Client: How does a binder grip a site where exposed hydrophobic side chains sit among acids, arginines and loops rich in hydrogen-bonding groups? My target is glutathione-specific gamma-glutamylcyclotransferase, and my starting point is a three-helix minibinder of 63 residues.

Target: MSHEIWIFGYGSLVWRPAFPFQRQHPGYIVGWARRFWQGSTDHRGVPGAPGRVVTLVESPGHRCWGMAYEVAHHQLAEVLDILDFREQGGYVRHDLPLYLSGDEQRPRSATVYVAAADNPSYLGPASLPDIAHQIRASRGPSGPNIDYVLRLAEALSAMQAEDEHVHELAGLLREPILAETG

Starting binder: SEEEEIFRLFVKYLKEIRKEYPNFSPKEILKMTLEKVLKELKGNPKLEKKVYKLFDNLLENLF

In silico complex, binder last:
Amino acid sequence: MSHEIWIFGYGSLVWRPAFPFQRQHPGYIVGWARRFWQGSTDHRGVPGAPGRVVTLVESPGHRCWGMAYEVAHHQLAEVLDILDFREQGGYVRHDLPLYLSGDEQRPRSATVYVAAADNPSYLGPASLPDIAHQIRASRGPSGPNIDYVLRLAEALSAMQAEDEHVHELAGLLREPILAETG
Amino acid sequence: SEEEEIFRLFVKYLKEIRKEYPNFSPKEILKMTLEKVLKELKGNPKLEKKVYKLFDNLLENLF
């Protein structure tokens, strides 16, 4: 039995993994939805004024598109070390079925980082206008929160992956606040 | 490959620095790691450029 090692990115990993990989391929997981419901107090916001980044929430039947990365067995330990360092703000590893675009009848198992609703930084649901308002006001050490959203939207579009939540949020953020015409 | 060697070296120093400076922020730890890696690679501009690329990816896209 051949054991491929896959890591699935649905947030910043979609556009720029910071680890070596053998292959990258568009794919999806099932039963999970990408949502800007996780707080960020150390990268896209500050303590007391968190930004919003993505996590996954259970959503039966939903397909969440992203980028899958195959990692060599000998590199797995270092890759997981860097990812655990990166995701220490409430994200934990899950093993989930992964469906690669164009090869979906052969599901894989992938490591996916999920910030569960019981983590201290979870902000939870809000309307898209409220999320957009918070994102416009948030900046952290990694830069403006708006840059995170727009880059994620661009990366999903570049891989031809649609996501209504991300698309609508990015659309709201691209509208000028001061130049609104009715 | 050179990218794999750079990654391995970066992770090595990252782990050492996290142990030595447990109260430093992630950004501070990444900056200290970058400095250690660059010091070891001094005099090799091609490898240094690859280290900066890795650092930028980690800083910008970690979340």
């Amino acid at each position: 039995m051949s054991h491929e090692i896959w890591i699935f990115g649905y947030g910043s990993l979609v556009w720029r993994p910071a680890f070596p990989f053998q292959r990258q391929h568009p794919g999806y997981i099932v039963g999970w939805a990408r949502r800007f419901w996780q707080g960020s107090t150390d990268h896209r916001g500050v303590p007391g004024a968190p930004g919003r980044v993505v996590t996954l929430v259970e959503s039966p039947g939903h397909r969440c598109w992203g980028m899958a990365y195959e990692v060599a067995h000998h590199q797995l330990a270092e890759v997981l070390d860097i990812l655990d360092f990166r995701e220490q703000g409430g994200y934990v590893r899950h093993d989930l079925p992964l469906y690669l675009s164009g090869d979906e009848q052969r599901p894989r198992s992938a490591t996916v980082y999920v910030a569960a609703a019981d983590n201290p930084s979870y902000l939870g649901p809000a309307s898209l206008p409220d999320i957009a308002h918070q994102i416009r006001a948030s900046r952290g050490p990694s830069g403006p929160n708006i840059d995170y959203v727009l880059r994620l939207a661009e990366a999903l579009s570049a891989m031809q992956a649609e996501d209504e939540h991300v698309h609508e949020l990015a659309g709201l953020l691209r509208e000028p606040i001061l130049a609104e015409t009715g | 490959s050179e990218e794999e060697e750079i990654f391995r070296l970066f992770v090595k120093y990252l782990k050492e620095i996290r142990k030595e400076y447990p109260n430093f922020s992630p950004k501070e730890i990444l900056k200290m790691t970058l400095e250690k890696v660059l010091k070891e690679l001094k005099g090799n501009p091609k490898l240094e450029k690859k280290v900066y690329k890795l650092f930028d990816n980690l800083l910008e896209n970690l979340f």

Consultant: It has to cover the greasy surface while giving partners to the polar groups it buries. Here, binder helix 1 lies along target E78, D81, I82 and F85, helix 2 also meets F85, and helix 3 and the tail reach target R16, A18 and R86. All structures and binding outcomes here are computed predictions, not measurements. Each candidate is compared with its parent, the best design so far.

Client: Binder V11 rests against target E78, L58 touches target A18 and I82, and terminal F63 makes backbone hydrogen bonds with target S12 and Y148. Could V11N+L58M+F63E weaken the predicted interaction?

Consultant: Yes, it is predicted to be far weaker. No reliable binding pose emerges, so contacts cannot explain why. Making hydrophobic positions polar may be costly, but no mutation can be singled out.

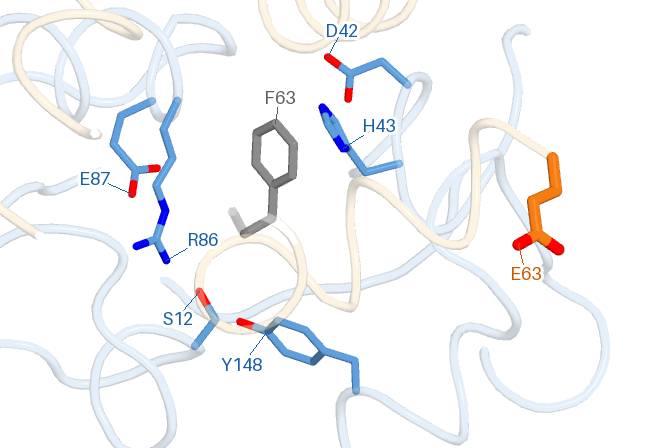
F63E is laid onto the parent's pose near target S12, R86 and Y148, with the old side chain gray, the new one orange and target residues blue. Here and below, any dashes link polar atoms that lie close in one sampled model; only those that persist from model to model count as bonds in the text.

Client: Binder E4 hydrogen-bonds to target Q75, while L54 and N57 in helix 3 graze target A18. How does E4W+L54W+N57W rank against the parent?

Consultant: Their predicted binding looks about equivalent, so the parent stays. W4 lies against target P20, H74, Q75 and E78, and W57 against A18, while W54 finds no lasting partner. Backbone bonds to target S12 and S142 disappear, perhaps offsetting the added packing.

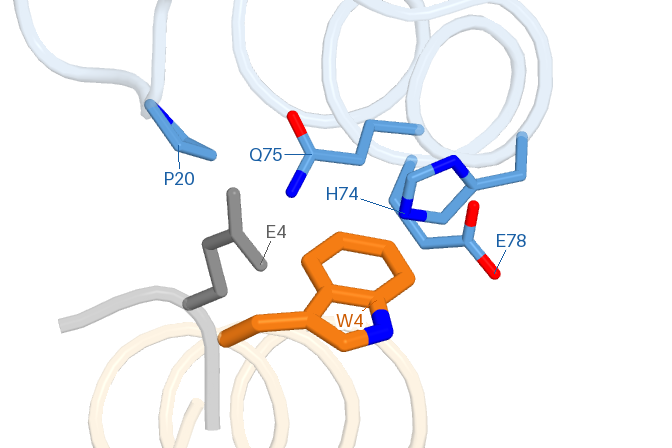
E4W is shown with target P20, H74, Q75 and E78.

Client: F63S alone changes the tail residue bonded to target S12 and Y148. Suppose I claim it is a better predicted binder. Do you agree?

Consultant: I agree, it is predicted to bind better, and it becomes the parent. S63 bonds backbone to backbone with target R86, while binder L62 gains a backbone bond with target H43 and contact with F85. Removing the rigid ring may let the tail settle more comfortably.

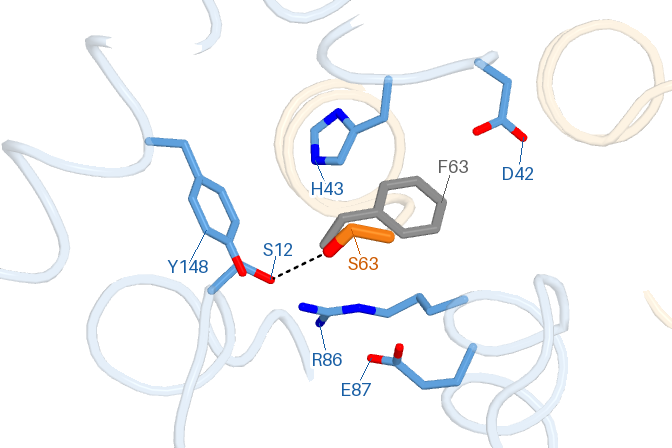
F63S is shown near target S12, H43, R86 and Y148.

Client: Binder F7 nestles among target F19, P20, E78, V79 and I82. L14 touches target F85, and L58 meets target I82 and R86. Could F7Y+L14I+L58I weaken modelled binding?

Consultant: Yes, a large loss is predicted, with no dependable pose. Tyrosine may push a hydroxyl into a mostly greasy patch, or the isoleucines, which branch near the backbone, may fit their helices poorly.

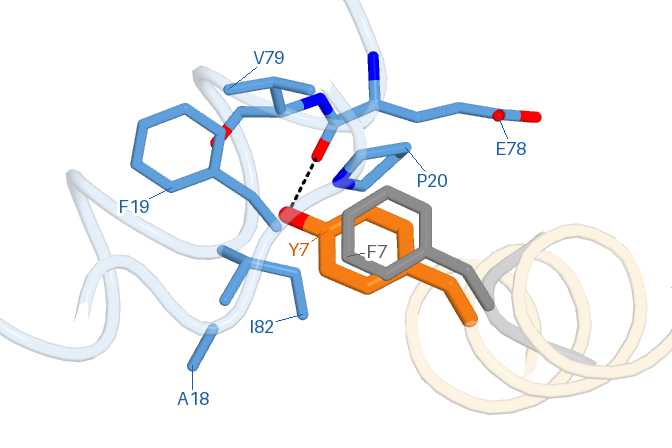
F7Y is shown among target F19, P20, V79 and I82.

Client: In helix 1, E4 bonds to target Q75, V11 touches target E78 and I82, and R18 leans on target F85. Which ranks higher, E4R+V11I+R18A or the parent?

Consultant: The parent is expected to bind far more strongly. The candidate cannot be placed with confidence. Charge reversal, crowding at position 11 and lost cover over target F85 are all possible causes.

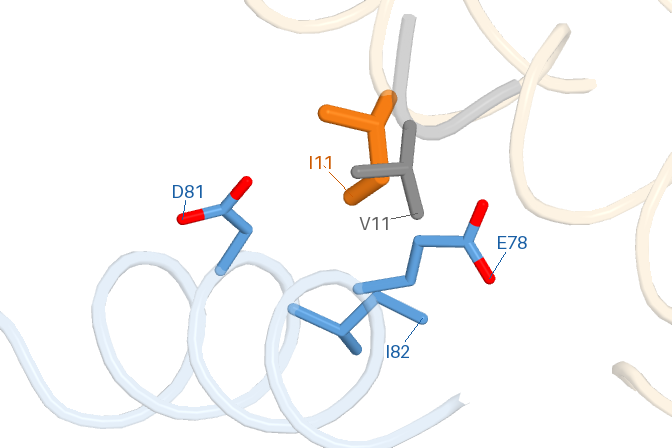
V11I is shown beside target E78, D81 and I82.

Client: Binder E2 has no steady partner, K27 grazes target P141, and L62 contacts target H43 and F85. Agree or disagree that E2D+K27D+L62N improves predicted binding?

Consultant: Agree, it binds better in the model and is carried forward. N62 bonds backbone to backbone with target S12, sits against V53, Y91 and Y148, and makes backbone bonds with E87 and Y148. Binder D2 stays free and D27 only brushes the target. A compact polar residue reseating the tail is the likeliest explanation, though L62N is not isolated.

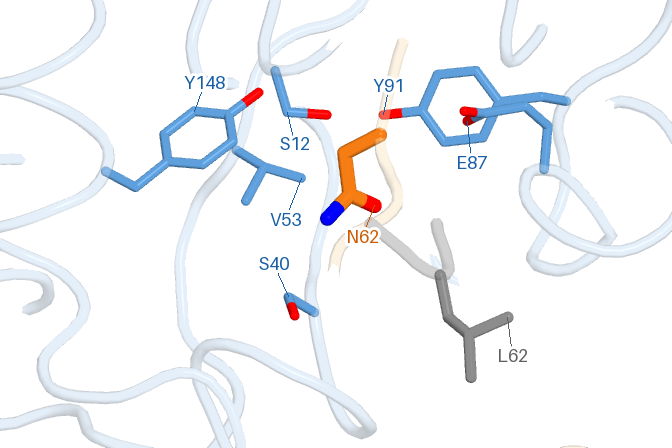
L62N is shown near target S12, V53, E87, Y91 and Y148, with the old binder laid onto the new pose.

Client: Binder R18 touches target F85, L54 now rests on target A18, and D56 has a backbone bond with target R16. Could R18E+L54F+D56S weaken the modelled interaction?

Consultant: Yes, weaker binding is predicted. F54 reaches target I82, but E18 and S56 only skim the former partners. Those loosened contacts, or an added acid near the target's acidic helix, may outweigh the new packing.

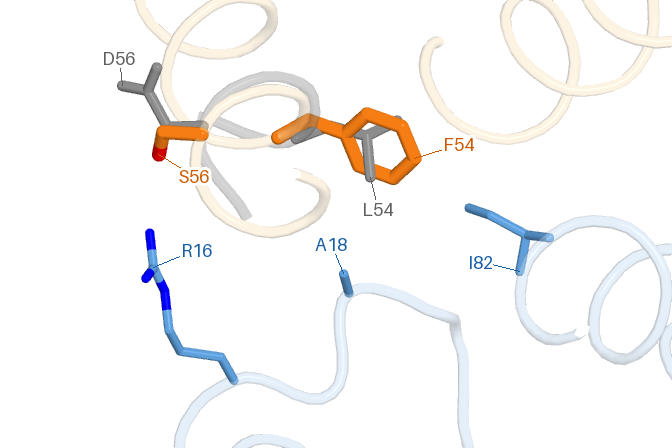
L54F+D56S is shown with target R16, A18 and I82.

Client: Binder K15 forms a salt bridge with target D81, N57 hydrogen-bonds to target R16, and E60 pairs with target R16 and R44. Where does K15Y+N57I+E60S rank against the parent?

Consultant: The parent is far stronger by prediction. No trustworthy pose is found for the candidate. None of the replacements is charged, so losing salt bridges on both helix 1 and the tail is a plausible cause.

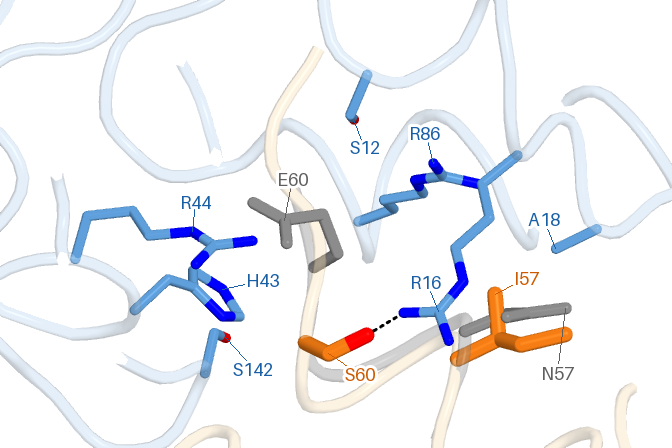
N57I+E60S is shown near target S12, R16, A18 and R44.

Client: Binder F10 grazes target I82, I29 covers target F85, and L59 makes backbone bonds with target H43 and S142. Would you accept that F10I+I29K+L59I is a better predicted binder?

Consultant: No, it is predicted to bind worse. I10 and K29 keep the same partners, while I59 presses against target H43 and keeps that bond but loses S142. The missing bond, or a charge beside target F85, may account for it.

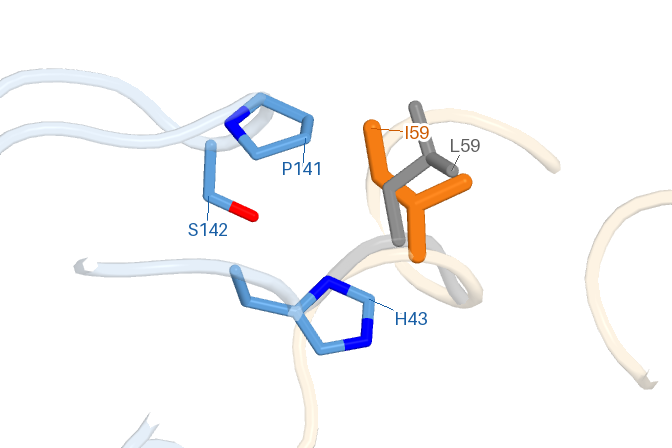
L59I is shown with target H43, P141 and S142.

Client: Binder L58 touches target I82, E60 pairs with target R16 and R44, and N62 sits against target V53, Y91 and Y148. Might L58P+E60D+N62H weaken computed binding?

Consultant: Yes, the predicted drop is large. The pose shifts, none of the new residues holds a steady contact, and the salt bridge to target D81 breaks. Proline may disrupt helix 3, while the shorter acid and bulkier histidine may unseat the tail.

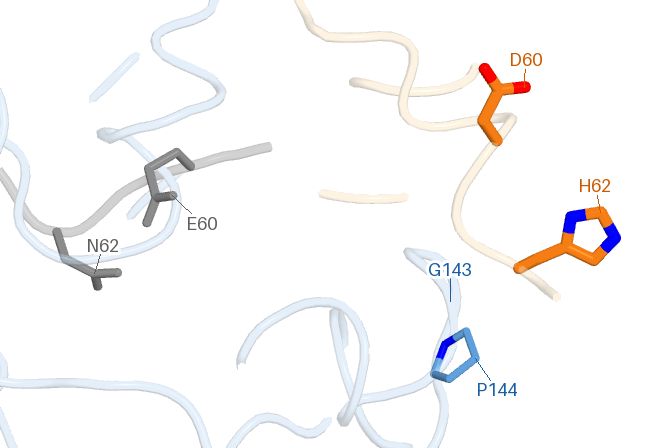
E60D+N62H is shown near target G143 and P144, with the old binder laid onto the new pose.

Client: Binder K15 pairs with target D81, R18 lies on target F85, and N57 contacts target R16 and A18. Rank K15A+R18E+N57F against the parent.

Consultant: The parent is predicted to bind much more strongly. F57 spreads across target L13, R16, P17, A18, L83 and R86, and E18 still touches target F85, but A15 loses target D81. The extra packing may be unable to repay the loss of positive charge facing an acidic helix.

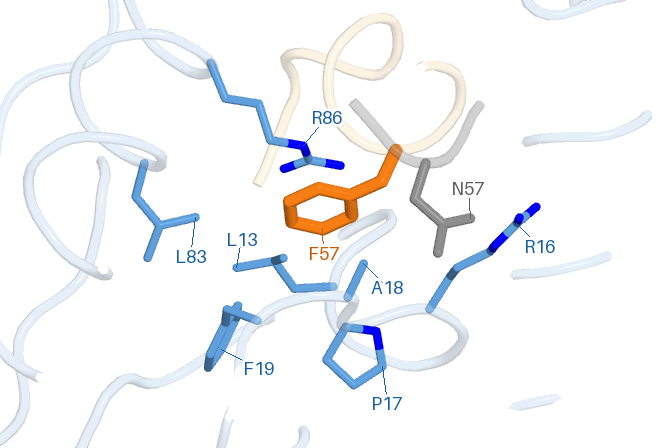
N57F is shown among target L13, R16, A18, L83 and R86.

Client: Binder L14 and P26 both touch target F85. S63 now shares backbone bonds with target Y10, G11 and L13. My claim is that L14V+P26V+S63M improves predicted binding. Agreed?

Consultant: Agreed, it is expected to bind better and becomes the parent. V14 reaches target I82 as well as F85, and V26 keeps proline's contacts. M63 adds a backbone bond with target S12 and packing against L13, E87 and Y113. Flexible methionine may fill space that serine leaves empty and a rigid ring suits poorly, although the valines could also contribute.

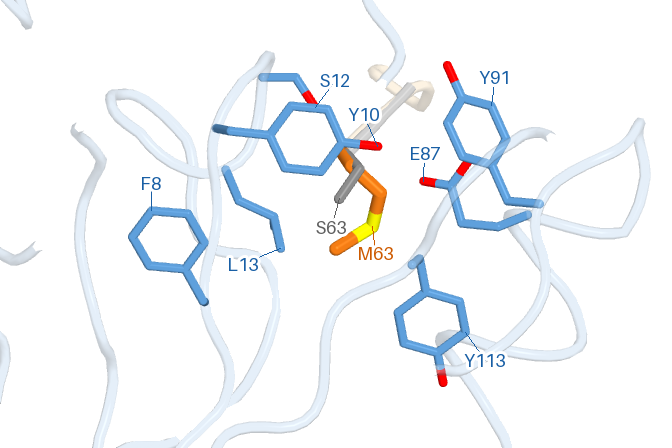
S63M is shown among target Y10, L13, E87, Y91 and Y113.

Client: Binder K15 pairs with target D81. In helix 2, D27 now hydrogen-bonds to target H43, and L30 covers target F85. Could K15Q+D27G+L30R weaken the predicted interaction?

Consultant: Yes, it is modelled as much weaker. Q15 hydrogen-bonds to target D81, G27 loses contact, and R30 turns to target H43. Hydrogen bonds may be poor substitutes for a salt bridge and hydrophobic cover, and glycine may loosen the helix.

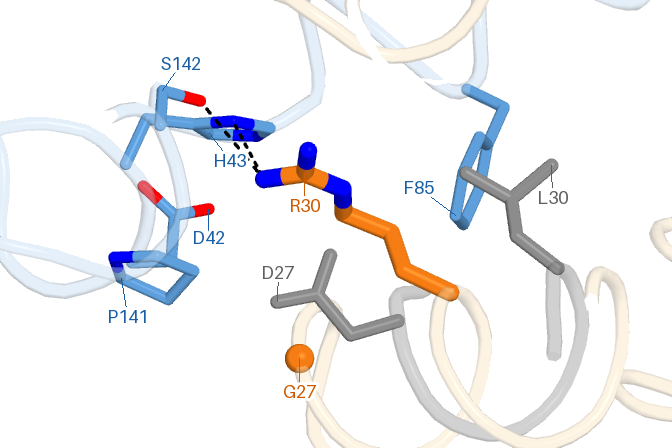
D27G+L30R is shown with target D42, H43 and F85.

Client: Binder V14 sits against target I82 and F85. Which is predicted to bind more strongly, V14Y alone or the parent?

Consultant: The parent, by a wide predicted margin. Y14 keeps both partners and hydrogen-bonds to target D81, but binder K15 switches from D81 to target E78, E4 loses target Q75, and V11 loses target I82. The large ring seems to disturb its neighbours along helix 1.

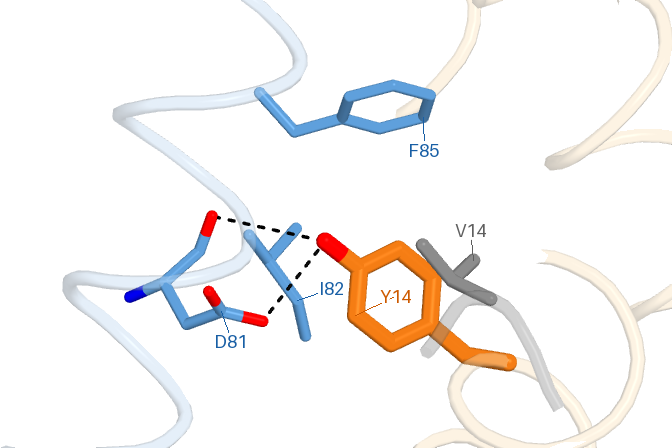
V14Y is shown with target D81, I82 and F85.

Client: V14Y+D27L+L54F changes that same valine, along with binder D27, bonded to target H43, and L54, resting on target A18. Agree or disagree that it improves predicted binding?

Consultant: Disagree, it is predicted to bind far worse. Y14 makes the same contacts as before, L27 loses the hydrogen bond, and F54 stays on target A18. Tyrosine probably explains much of this, given its effect alone.

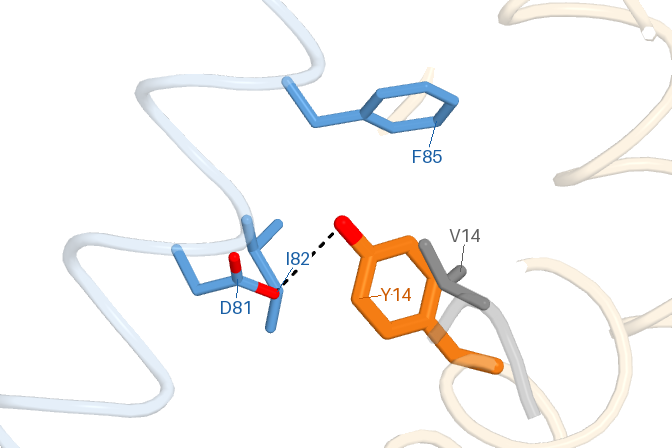
V14Y in the combined candidate is shown beside target D81, I82 and F85.

Client: Binder E3, early in helix 1, has no lasting target contact. Could E3L weaken modelled binding?

Consultant: Unlikely, as predicted binding stays similar, and the parent is kept. L3 touches target P20, but that contact may be too peripheral to matter.

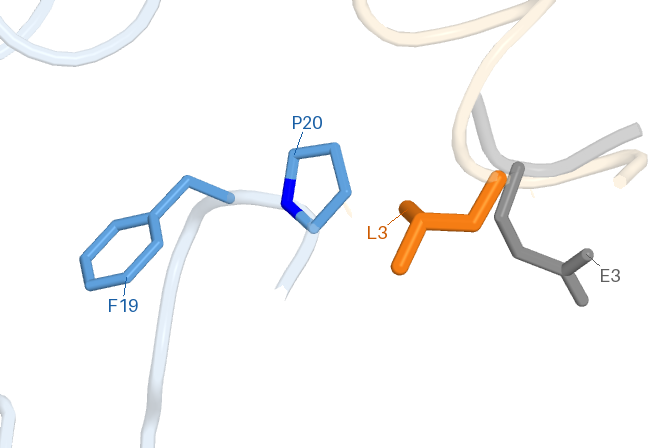
E3L is shown beside target F19 and P20.

Client: Which design is best overall?

Consultant: The one carrying E2D+L14V+P26V+K27D+L62N+F63M, with position 63 changed by way of serine. It is predicted to bind far better than the start, and its interface is modelled with confidence.

Final binder: SDEEEIFRLFVKYVKEIRKEYPNFSVDEILKMTLEKVLKELKGNPKLEKKVYKLFDNLLENNM

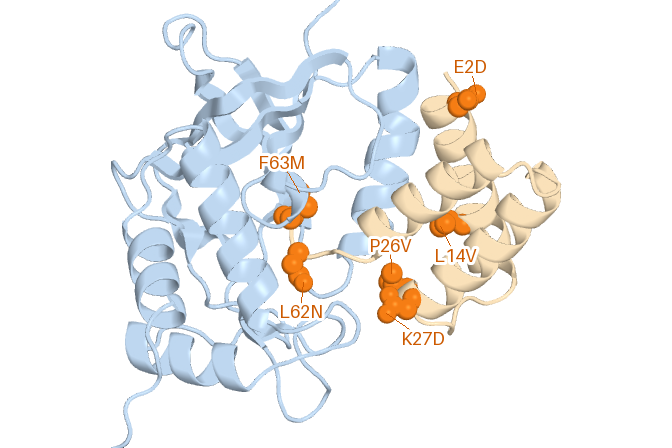
The final complex shows the target in pale blue and the binder in pale orange, with side chains that differ from the start as orange spheres.

Client: What does this target want from a binder?

Consultant: The predictions favor hydrophobic cover over the target's exposed helix. Binder F7 fills the patch around target F19, V79 and I82, with V11, V14 and L58 also on I82. Binder V14, V26, I29, L30 and the long side chain of R18 surround target F85.

They also favor matched polar groups: a positive binder residue at 15 for target D81, an acid at 60 for target R16 and R44, and hydrogen-bonding residues at 27 and 57 for target H43 and R16. In the binder's tail, compact polar N62 and flexible M63 pack near target Y91 while their backbones bond to the target's Y10 to L13 stretch. Most of these preferences are inferred from combined mutations.

The clearest thing to avoid is tyrosine at binder position 14, and phenylalanine at 63 fares worse than serine. The predictions also disfavor candidates that remove the salt bridges at 15 or 60, charge the hydrophobic face of helix 2, or put proline in helix 3. Extra hydrophobic contact at the rim brings no clear predicted gain.